Designing a minibinder against ribosomal protein bL9

The target, large ribosomal subunit protein bL9 from Acidobacteriota: MKVILNEHVPNLGDRGQVLEVKPGYARNYLIPKGLAYEATPANLARFQAEQKRWELRQEKEKTTASELAARLAGVELTFKRRAGEEDTLYGSVTASDIAEALEAKGFAVDRRKVVLPQHIKRLGTYTVELHLHRDVTVPLVVHVEPLESQS

The starting binder, 92 residues long: SLEELLREVLNKNFEDMSAEEFYREMREVLEKLLKYASESEKVYVEYLERQLKQFLKEFEGQEISEKPRFAIRIIVMLVIGMAEKIIARRNQ

Backbone model:
Amino acid sequence: MKVILNEHVPNLGDRGQVLEVKPGYARNYLIPKGLAYEATPANLARFQAEQKRWELRQEKEKTTASELAARLAGVELTFKRRAGEEDTLYGSVTASDIAEALEAKGFAVDRRKVVLPQHIKRLGTYTVELHLHRDVTVPLVVHVEPLESQS
Amino acid sequence: SLEELLREVLNKNFEDMSAEEFYREMREVLEKLLKYASESEKVYVEYLERQLKQFLKEFEGQEISEKPRFAIRIIVMLVIGMAEKIIARRNQ
């Protein structure tokens, strides 16, 4: 069955691609979820007619991401954490922790845009990427320092 | 001076350069920026140097098109932002 992708689908393709897929996959998943529609002549014409609107939205998203990236240039985060042997944290620093710290500094960054394949589990200085948009990536310097006890 | 460097970057049209021209010009800018950078700022500048090398590798020998132009715009924007933050830090 041929379908037109209405948006990016991981491991399948990008918006606007016409792909051959198994009919069950199209009917039970892609089409009901609004991820694709059947590649009929009517649906192809519909897609072409809406292409300009979609292009303008993509351009706006890129511009918004670029402006945020410029504001994030040189921003650093510091986390104070307890650590044990070999500078190993008793917990970790997560993508959620980073997103929350960015929000506290006035940057609205969704945790899903923070590229952190493994939680930070040791003291140190790290470069963490923010994927603000497919074509917009900015580095973020993250310091994890020992929590000084007061007692 | 760092302020002179920023003015030069702001006034230059990088987006019409070939990948090779942009690499040469921006490499010099980043080298100068490193002279003023603090230790944590050097981490950021070194990331930008790697991005610049990746850009050259991806686009060298290619005609100017929208994809390399956008990549140039992002790199320049980050460099300008970094330069402004270094200036602000040094002037307190």
């Amino acid at each position: 069955m041929k379908v037109i992708l209405n948006e990016h689908v991981p491991n399948l393709g990008d918006r606007g691609q016409v792909l051959e897929v198994k009919p069950g996959y199209a009917r039970n998943y892609l089409i009901p979820k609004g991820l694709a529609y059947e590649a009929t002549p009517a649906n192809l014409a519909r897609f072409q007619a809406e292409q300009k609107r979609w292009e303008l939205r993509q351009e706006k998203e890129k511009t918004t991401a670029s402006e945020l990236a410029a504001r994030l240039a040189g921003v650093e985060l510091t986390f104070k954490r307890r650590a044990g042997e070999e500078d190993t944290l008793y917990g970790s620093v997560t993508a959620s922790d980073i997103a929350e710290a960015l929000e506290a500094k006035g940057f609205a960054v969704d945790r899903r845009k923070v590229v952190l394949p493994q939680h930070i589990k040791r003291l140190g200085t790290y470069t963490v990427e923010l994927h603000l948009h497919r074509d917009v990536t900015v580095p973020l310097v993250v310091h994890v320092e020992p929590l000084e006890s007061q007692s | 001076s760092l302020e002179e460097l920023l003015r030069e970057v702001l006034n230059k049209n990088f987006e019409d350069m070939s990948a090779e021209e942009f690499y040469r010009e921006m490499r010099e800018v980043l080298e100068k920026l490193l002279k003023y950078a603090s230790e944590s700022e050097k981490v950021y500048v070194e990331y930008l140097e790697r991005q610049l090398k990746q850009f050259l590798k991806e686009f060298e020998g290619q005609e100017i098109s929208e994809k390399p132009r956008f990549a140039i715009r992002i790199i320049v924007m980050l460099v300008i932002g970094m330069a402004e933050k270094i200036i602000a830090r040094r002037n307190q």

The site on the target has three parts: a helix carrying S66, A69 and A70, a loop running from A73 to E76, and a strand carrying V138, P139 and V141. Much of this surface is made of small or nonpolar residues. The binder meets it with helix 3 (S40, V43, Y44, Y47) and helix 4 (F70, I74, M77, L78, M82, K85).

All structures and changes in binding described here are computed, not measured. Each mutant carries one change and is compared with the parent sequence, meaning the best design up to that point.

1. F70->E leaves the design a weaker binder, by prediction. In the parent sequence, this helix 4 phenylalanine rests against target K62, D135 and V136. With glutamate, the binder has no reliable modelled position on the target. A plausible reading is that the change removes a broad nonpolar face while bringing a negative charge near that of D135.

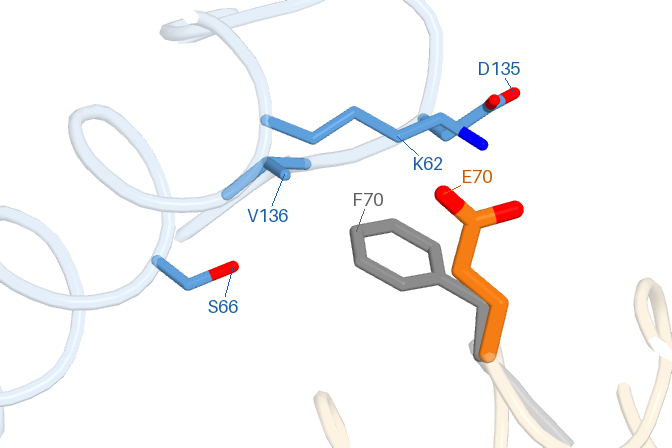
F70->E laid onto the parent's pose, with the old side chain gray, the new one orange, and target K62, S66, D135 and V136 blue. The close-ups each come from a single predicted structure, whose polar contacts are dashed; the description keeps to bonds found in a majority of the models.

2. The change is L78->N. Predicted outcome: a large loss of affinity. The leucine, on helix 4, touches target A69 and V138, whereas the mutant finds no well-defined pose. Neither of those target side chains can form hydrogen bonds, so an amide placed here probably gives up its water for little return.

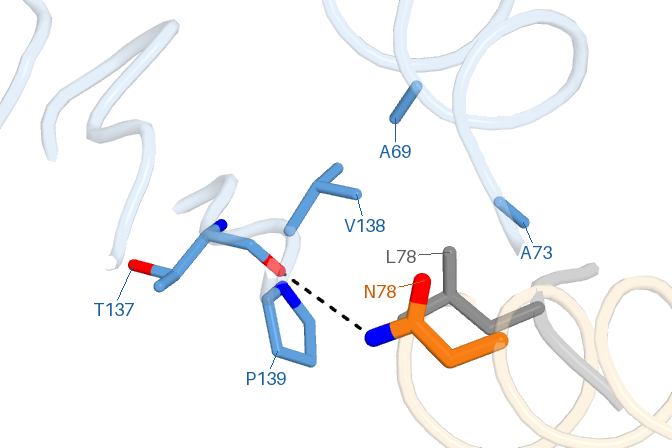
L78->N, with target A69, A73, T137, V138 and P139.

3. Should the binder carry S40->D, its predicted affinity falls sharply. The serine, on helix 3, forms a hydrogen bond to target E76; with aspartate, the arrangement of the complex is uncertain. A hydroxyl can donate a hydrogen bond to a carboxylate, while a second carboxylate would likely repel it.

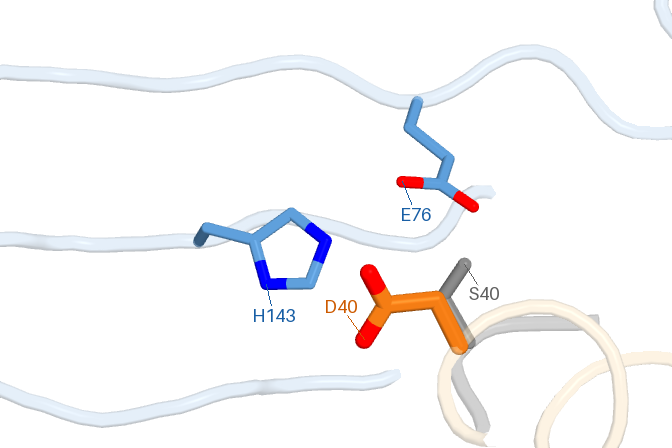
S40->D laid onto the parent's pose, with target E76 and H143.

4. M77->V probably leaves the binder holding the target more tightly, according to the prediction. On helix 4, methionine reaches target S66 and A70, while valine touches only A70. The contacts alone do not explain the gain, though a short, less flexible side chain may cost less to fix against the target helix. V77 joins the parent sequence.

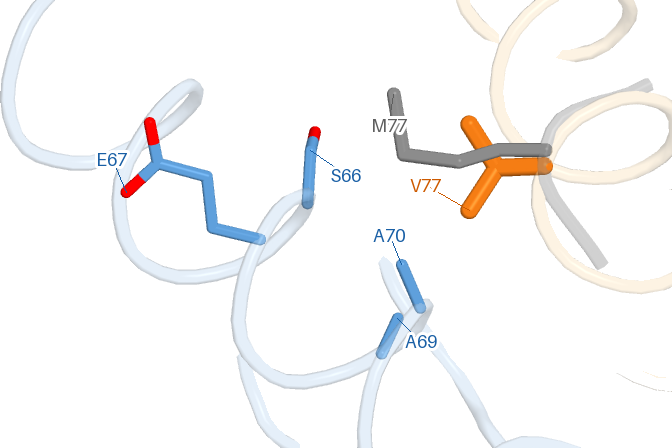
M77->V, with target S66, E67, A69 and A70.

5. Under I74->R, computed affinity goes down steeply. The isoleucine, on helix 4, lies against target S66 and V136, and the arginine mutant cannot be placed with confidence. A long, charged side chain is presumably hard to accommodate where a compact hydrocarbon sits between the proteins.

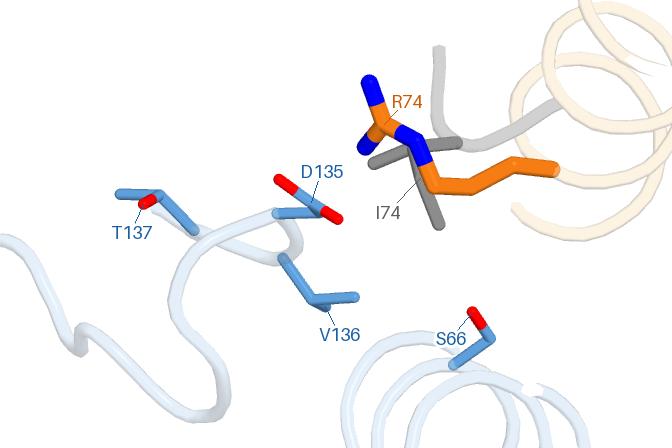
I74->R, with target S66, D135, V136 and T137.

6. F70->Q is expected to weaken binding greatly. The ring that meets target K62, D135 and V136 is again removed, and again no dependable pose emerges. Glutamine is neutral, so charge repulsion cannot account for both mutants at this position. Loss of the large nonpolar ring is the likelier common cause.

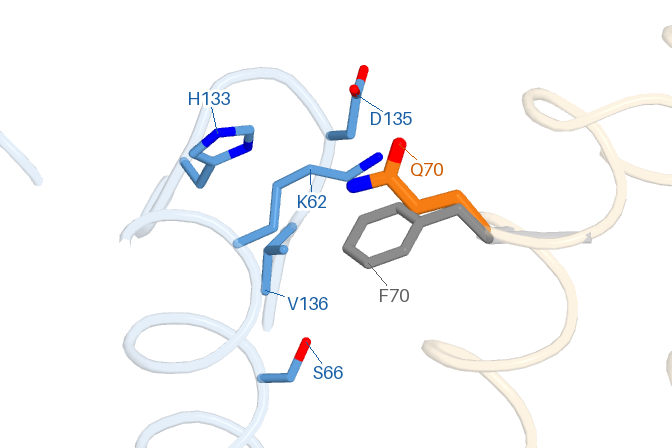
F70->Q laid onto the parent's pose, with target K62, S66, H133, D135 and V136.

7. Y44->K leaves the design a much weaker binder in the prediction. In the parent sequence, this helix 3 tyrosine spans target A73 and G74 in the loop and P139 and V141 in the strand, and it hydrogen-bonds to the G74 backbone. The lysine mutant has no settled placement. A flexible, charged chain seems a poor substitute for a flat ring that bridges two parts of the site.

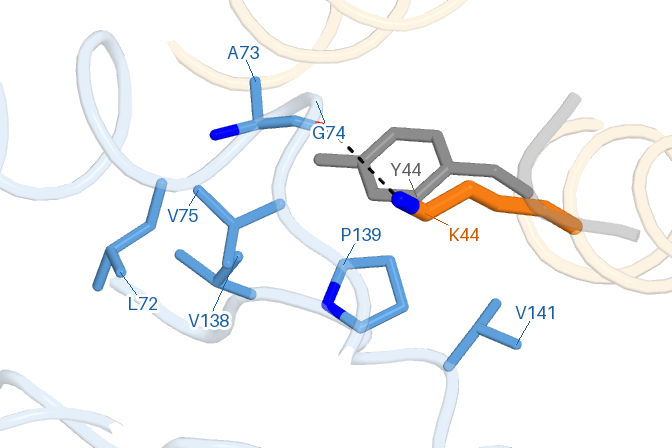
Y44->K, with target L72 to V75, V138, P139 and V141.

8. The change is L78->A. Predicted outcome: a gain of affinity. Leucine at this stage contacts target A73 and V138; alanine contacts A70, and the binder shifts on the target. Binder S40 now touches target V141, binder V43 reaches target P139, and binder Y44 trades its hydrogen bond to the target's G74 backbone for one to the V75 backbone. Binder Y47 loses its contact with target T127 and its hydrogen bond to E129.

A smaller side chain apparently lets the helices settle differently, without the polar group that asparagine introduces. A78 is carried forward alongside V77.

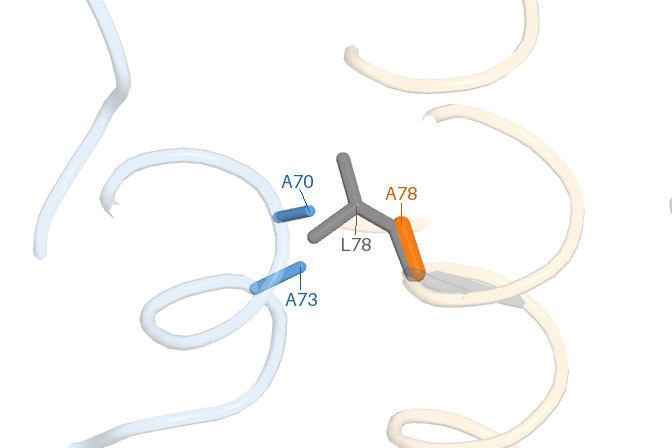
L78->A, with the old binder laid onto the new pose beside target A70 and A73.

9. Should the binder carry A78->P, its modelled affinity falls a long way. Alanine sits against target A70, while proline yields no trustworthy pose. Small size is evidently not enough. Proline lacks the backbone NH needed for helical hydrogen bonding and probably distorts helix 4.

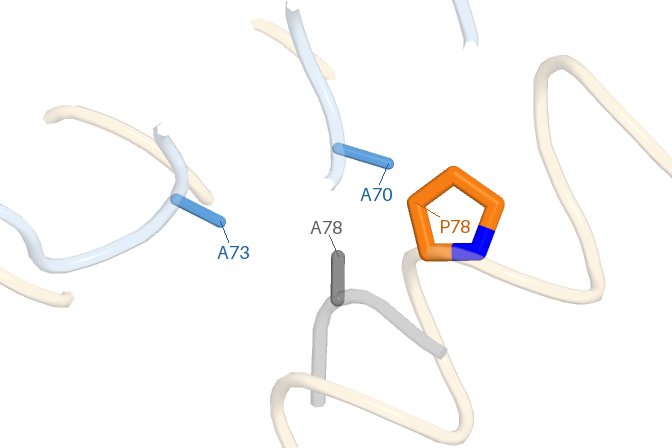
A78->P, with target A70 and A73.

10. Y44->F probably leaves the binder holding the target less tightly, as modelled. Phenylalanine keeps the tyrosine's packing against target A73 to V75 and P139 to V141, but loses the hydrogen bonds to the backbones of V75 and V141. Binder K85 also loses touch with target V75. Since the two side chains differ only by a hydroxyl, the comparison suggests that this group helps tie the binder to both loop and strand.

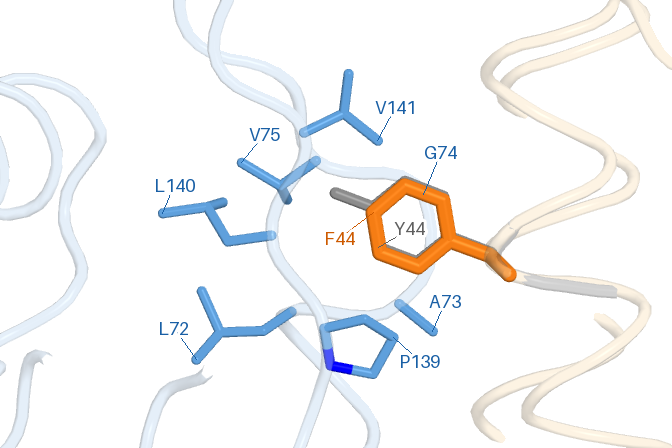
Y44->F, with target L72 to V75 and P139 to V141.

11. Under A78->M, predicted affinity goes down sharply. Methionine contacts target V138 in place of A70. Helix 3 suffers too: binder S40 parts from target V141, binder V43 parts from target P139, and binder Y44 loses its hydrogen bond to the V141 backbone. Some of the gains seen with alanine are thus reversed, which suggests that bulk at position 78 keeps the neighboring helix from seating well.

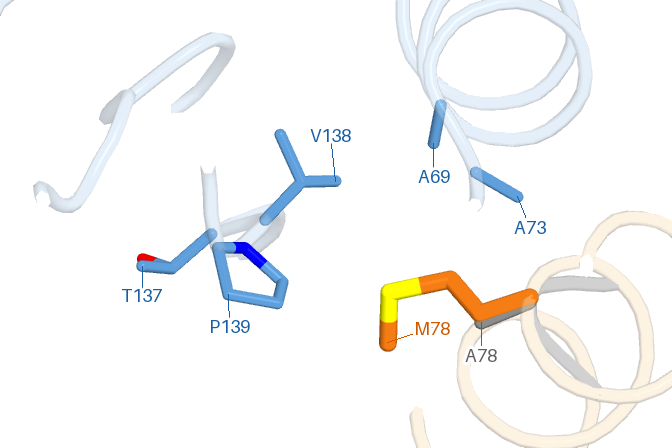
A78->M, with the old binder laid onto the new pose beside target A69, A73 and T137 to P139.

12. Y47->F is expected to weaken binding severely. The tyrosine, on helix 3, lies against target V138 and P139, and the mutant has no convincing bound arrangement. In this parent sequence Y47 no longer forms a hydrogen bond to the target, so the contacts do not explain why removing its hydroxyl costs so much.

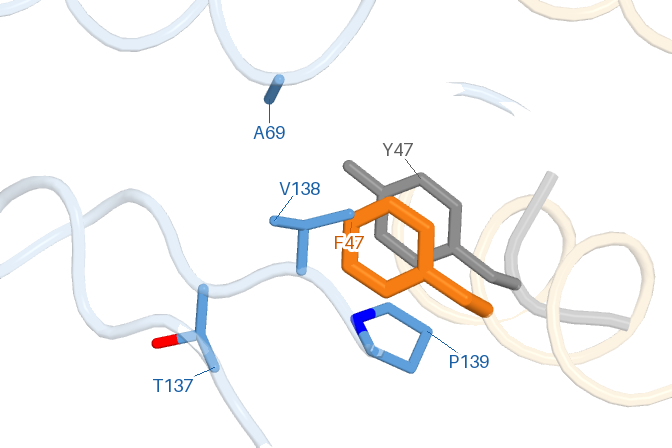
Y47->F, with target A69, T137, V138 and P139.

13. Y47->W leaves the design a stronger binder, by prediction. Tryptophan keeps the contacts with target V138 and P139, extends to A69, and hydrogen-bonds to the T137 backbone. Elsewhere, binder M82 gains contact with target A73, while binder Y44 stops packing against target V75.

The larger ring appears to bridge helix and strand, with its NH serving as a donor. Tyrosine and tryptophan both have a polar group that phenylalanine lacks, which may matter here. W47 joins V77 and A78 in the parent sequence.

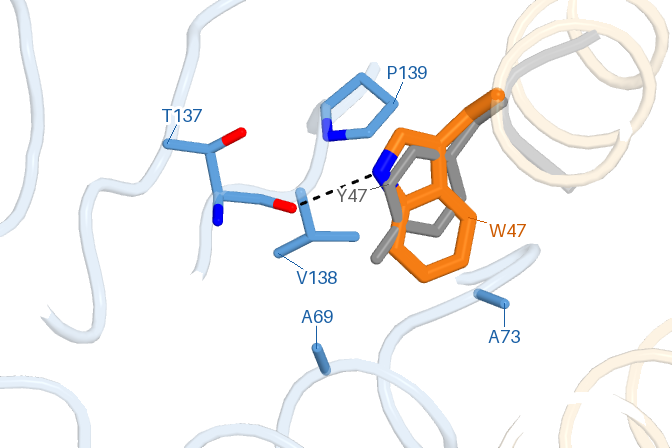
Y47->W, with target A69, A73, T137, V138 and P139.

14. The change is A71->E. Predicted outcome: about the same affinity. Although binder position 71 lies on helix 4, neither alanine nor glutamate makes lasting contact with the target. The new charge can probably stay in water. The parent sequence keeps A71.

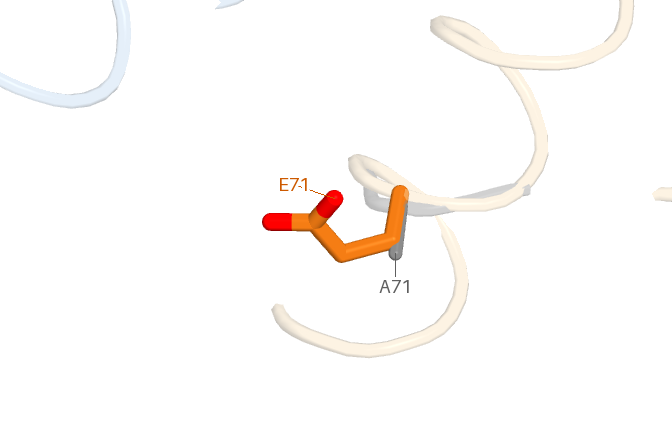
A71->E, with no target residue close enough to draw.

15. Should the binder carry L34->Y, its computed affinity holds roughly steady. This position is on helix 2, and neither side chain engages the target. Binder Y44 picks up a contact with target L140, but an added contact need not bring a benefit. The change is not kept.

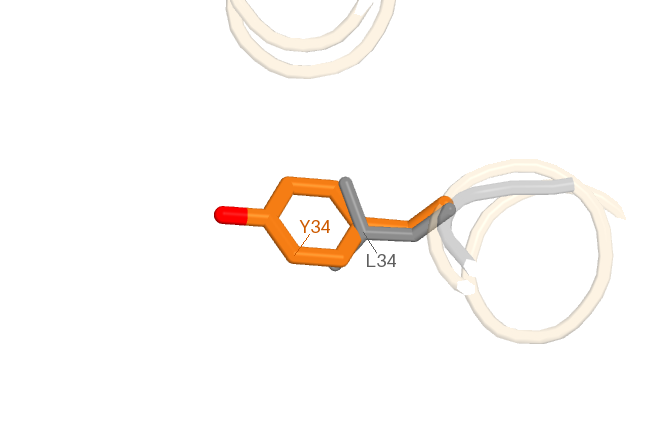
L34->Y, with no target residue near enough to show.

16. I74->V probably leaves the binder holding the target about as tightly, in the prediction. Isoleucine now touches target S66 and E67, while valine touches only S66. Set beside the arginine mutant, this suggests that compact, nonpolar character matters more here than exact length. The parent sequence retains I74.

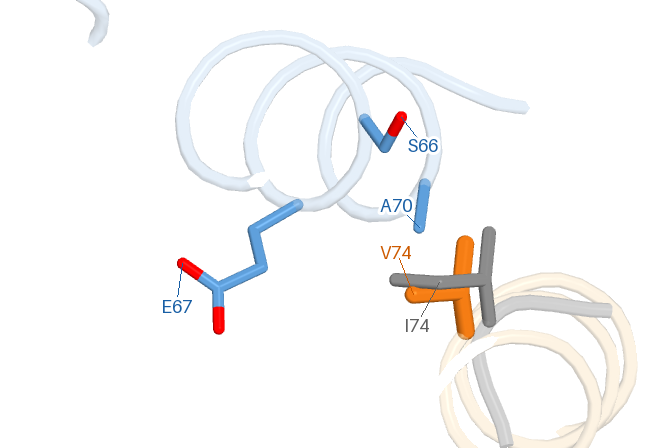
I74->V, with target S66, E67 and A70.

17. Under P68->M, modelled affinity holds about steady. Neither residue at this helix 4 position keeps a contact with the target, which likely explains the indifference to such a different side chain. P68 stays.

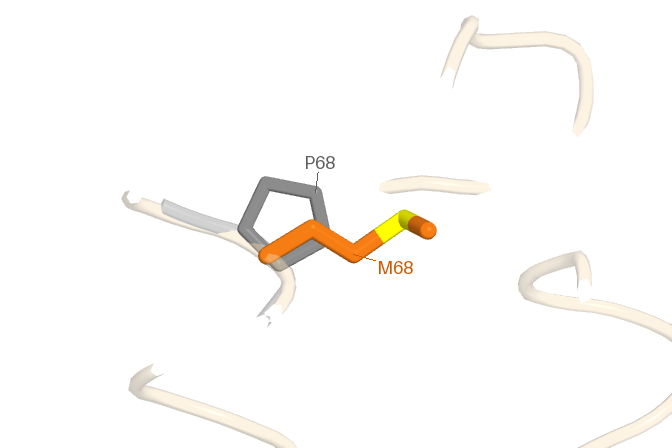
P68->M, with no target residue within drawing distance.

18. K85->N is expected to weaken binding. The lysine, on helix 4, hydrogen-bonds to the backbone of target A73 and leans on G74. Asparagine bonds to the G74 backbone instead, and binder M82 loses its contact with G74. The shorter side chain seems to supply a hydrogen bond without preserving the packing around the loop. K85 is retained.

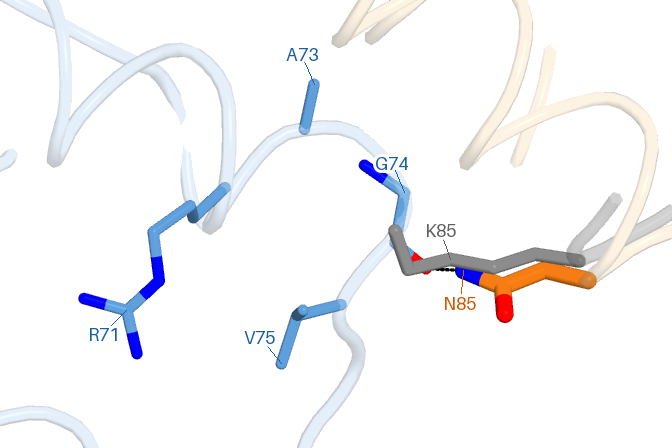
K85->N, with target R71, A73, G74 and V75.

The best design overall is mutant 13, which combines M77->V, L78->A and Y47->W. It is predicted to bind far better than the starting design, and its interface is modelled with confidence.

The final sequence: SLEELLREVLNKNFEDMSAEEFYREMREVLEKLLKYASESEKVYVEWLERQLKQFLKEFEGQEISEKPRFAIRIIVVAVIGMAEKIIARRNQ

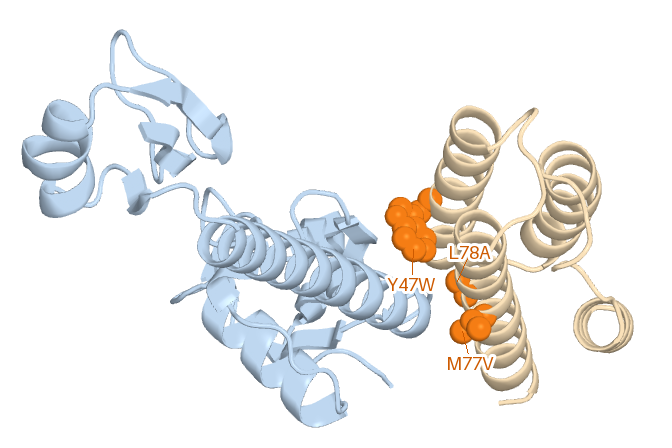
The whole final complex, with the target pale blue, the binder pale orange, and side chains that differ from the start as orange spheres.

What does this target want from a binder? On helix 3, the predictions favor aromatic residues that both pack and hydrogen-bond to the target's backbone. Tyrosine at 44 bridges loop and strand, bonding to target V75 and V141. Tryptophan at 47 covers target A69, V138 and P139 and bonds to T137. Serine at 40 offers a small donor to target E76, and valine at 43, never varied, rests on target P139 and V141.

On helix 4, the predictions favor nonpolar side chains of graded size along the target helix: phenylalanine at 70, isoleucine or valine at 74, valine over methionine at 77, and alanine at 78. At the target loop, lysine is preferred to asparagine at 85, beside the untested binder M82, which covers target A73 and G74.

The predictions argue against a negative charge at 40, against polar or charged replacements at 70, 74 and 78, and against bulk or proline at 78. They also disfavor lysine at 44 and phenylalanine at either 44 or 47. The changes tried outside the contact surface, at binder positions 34, 68 and 71, make little predicted difference.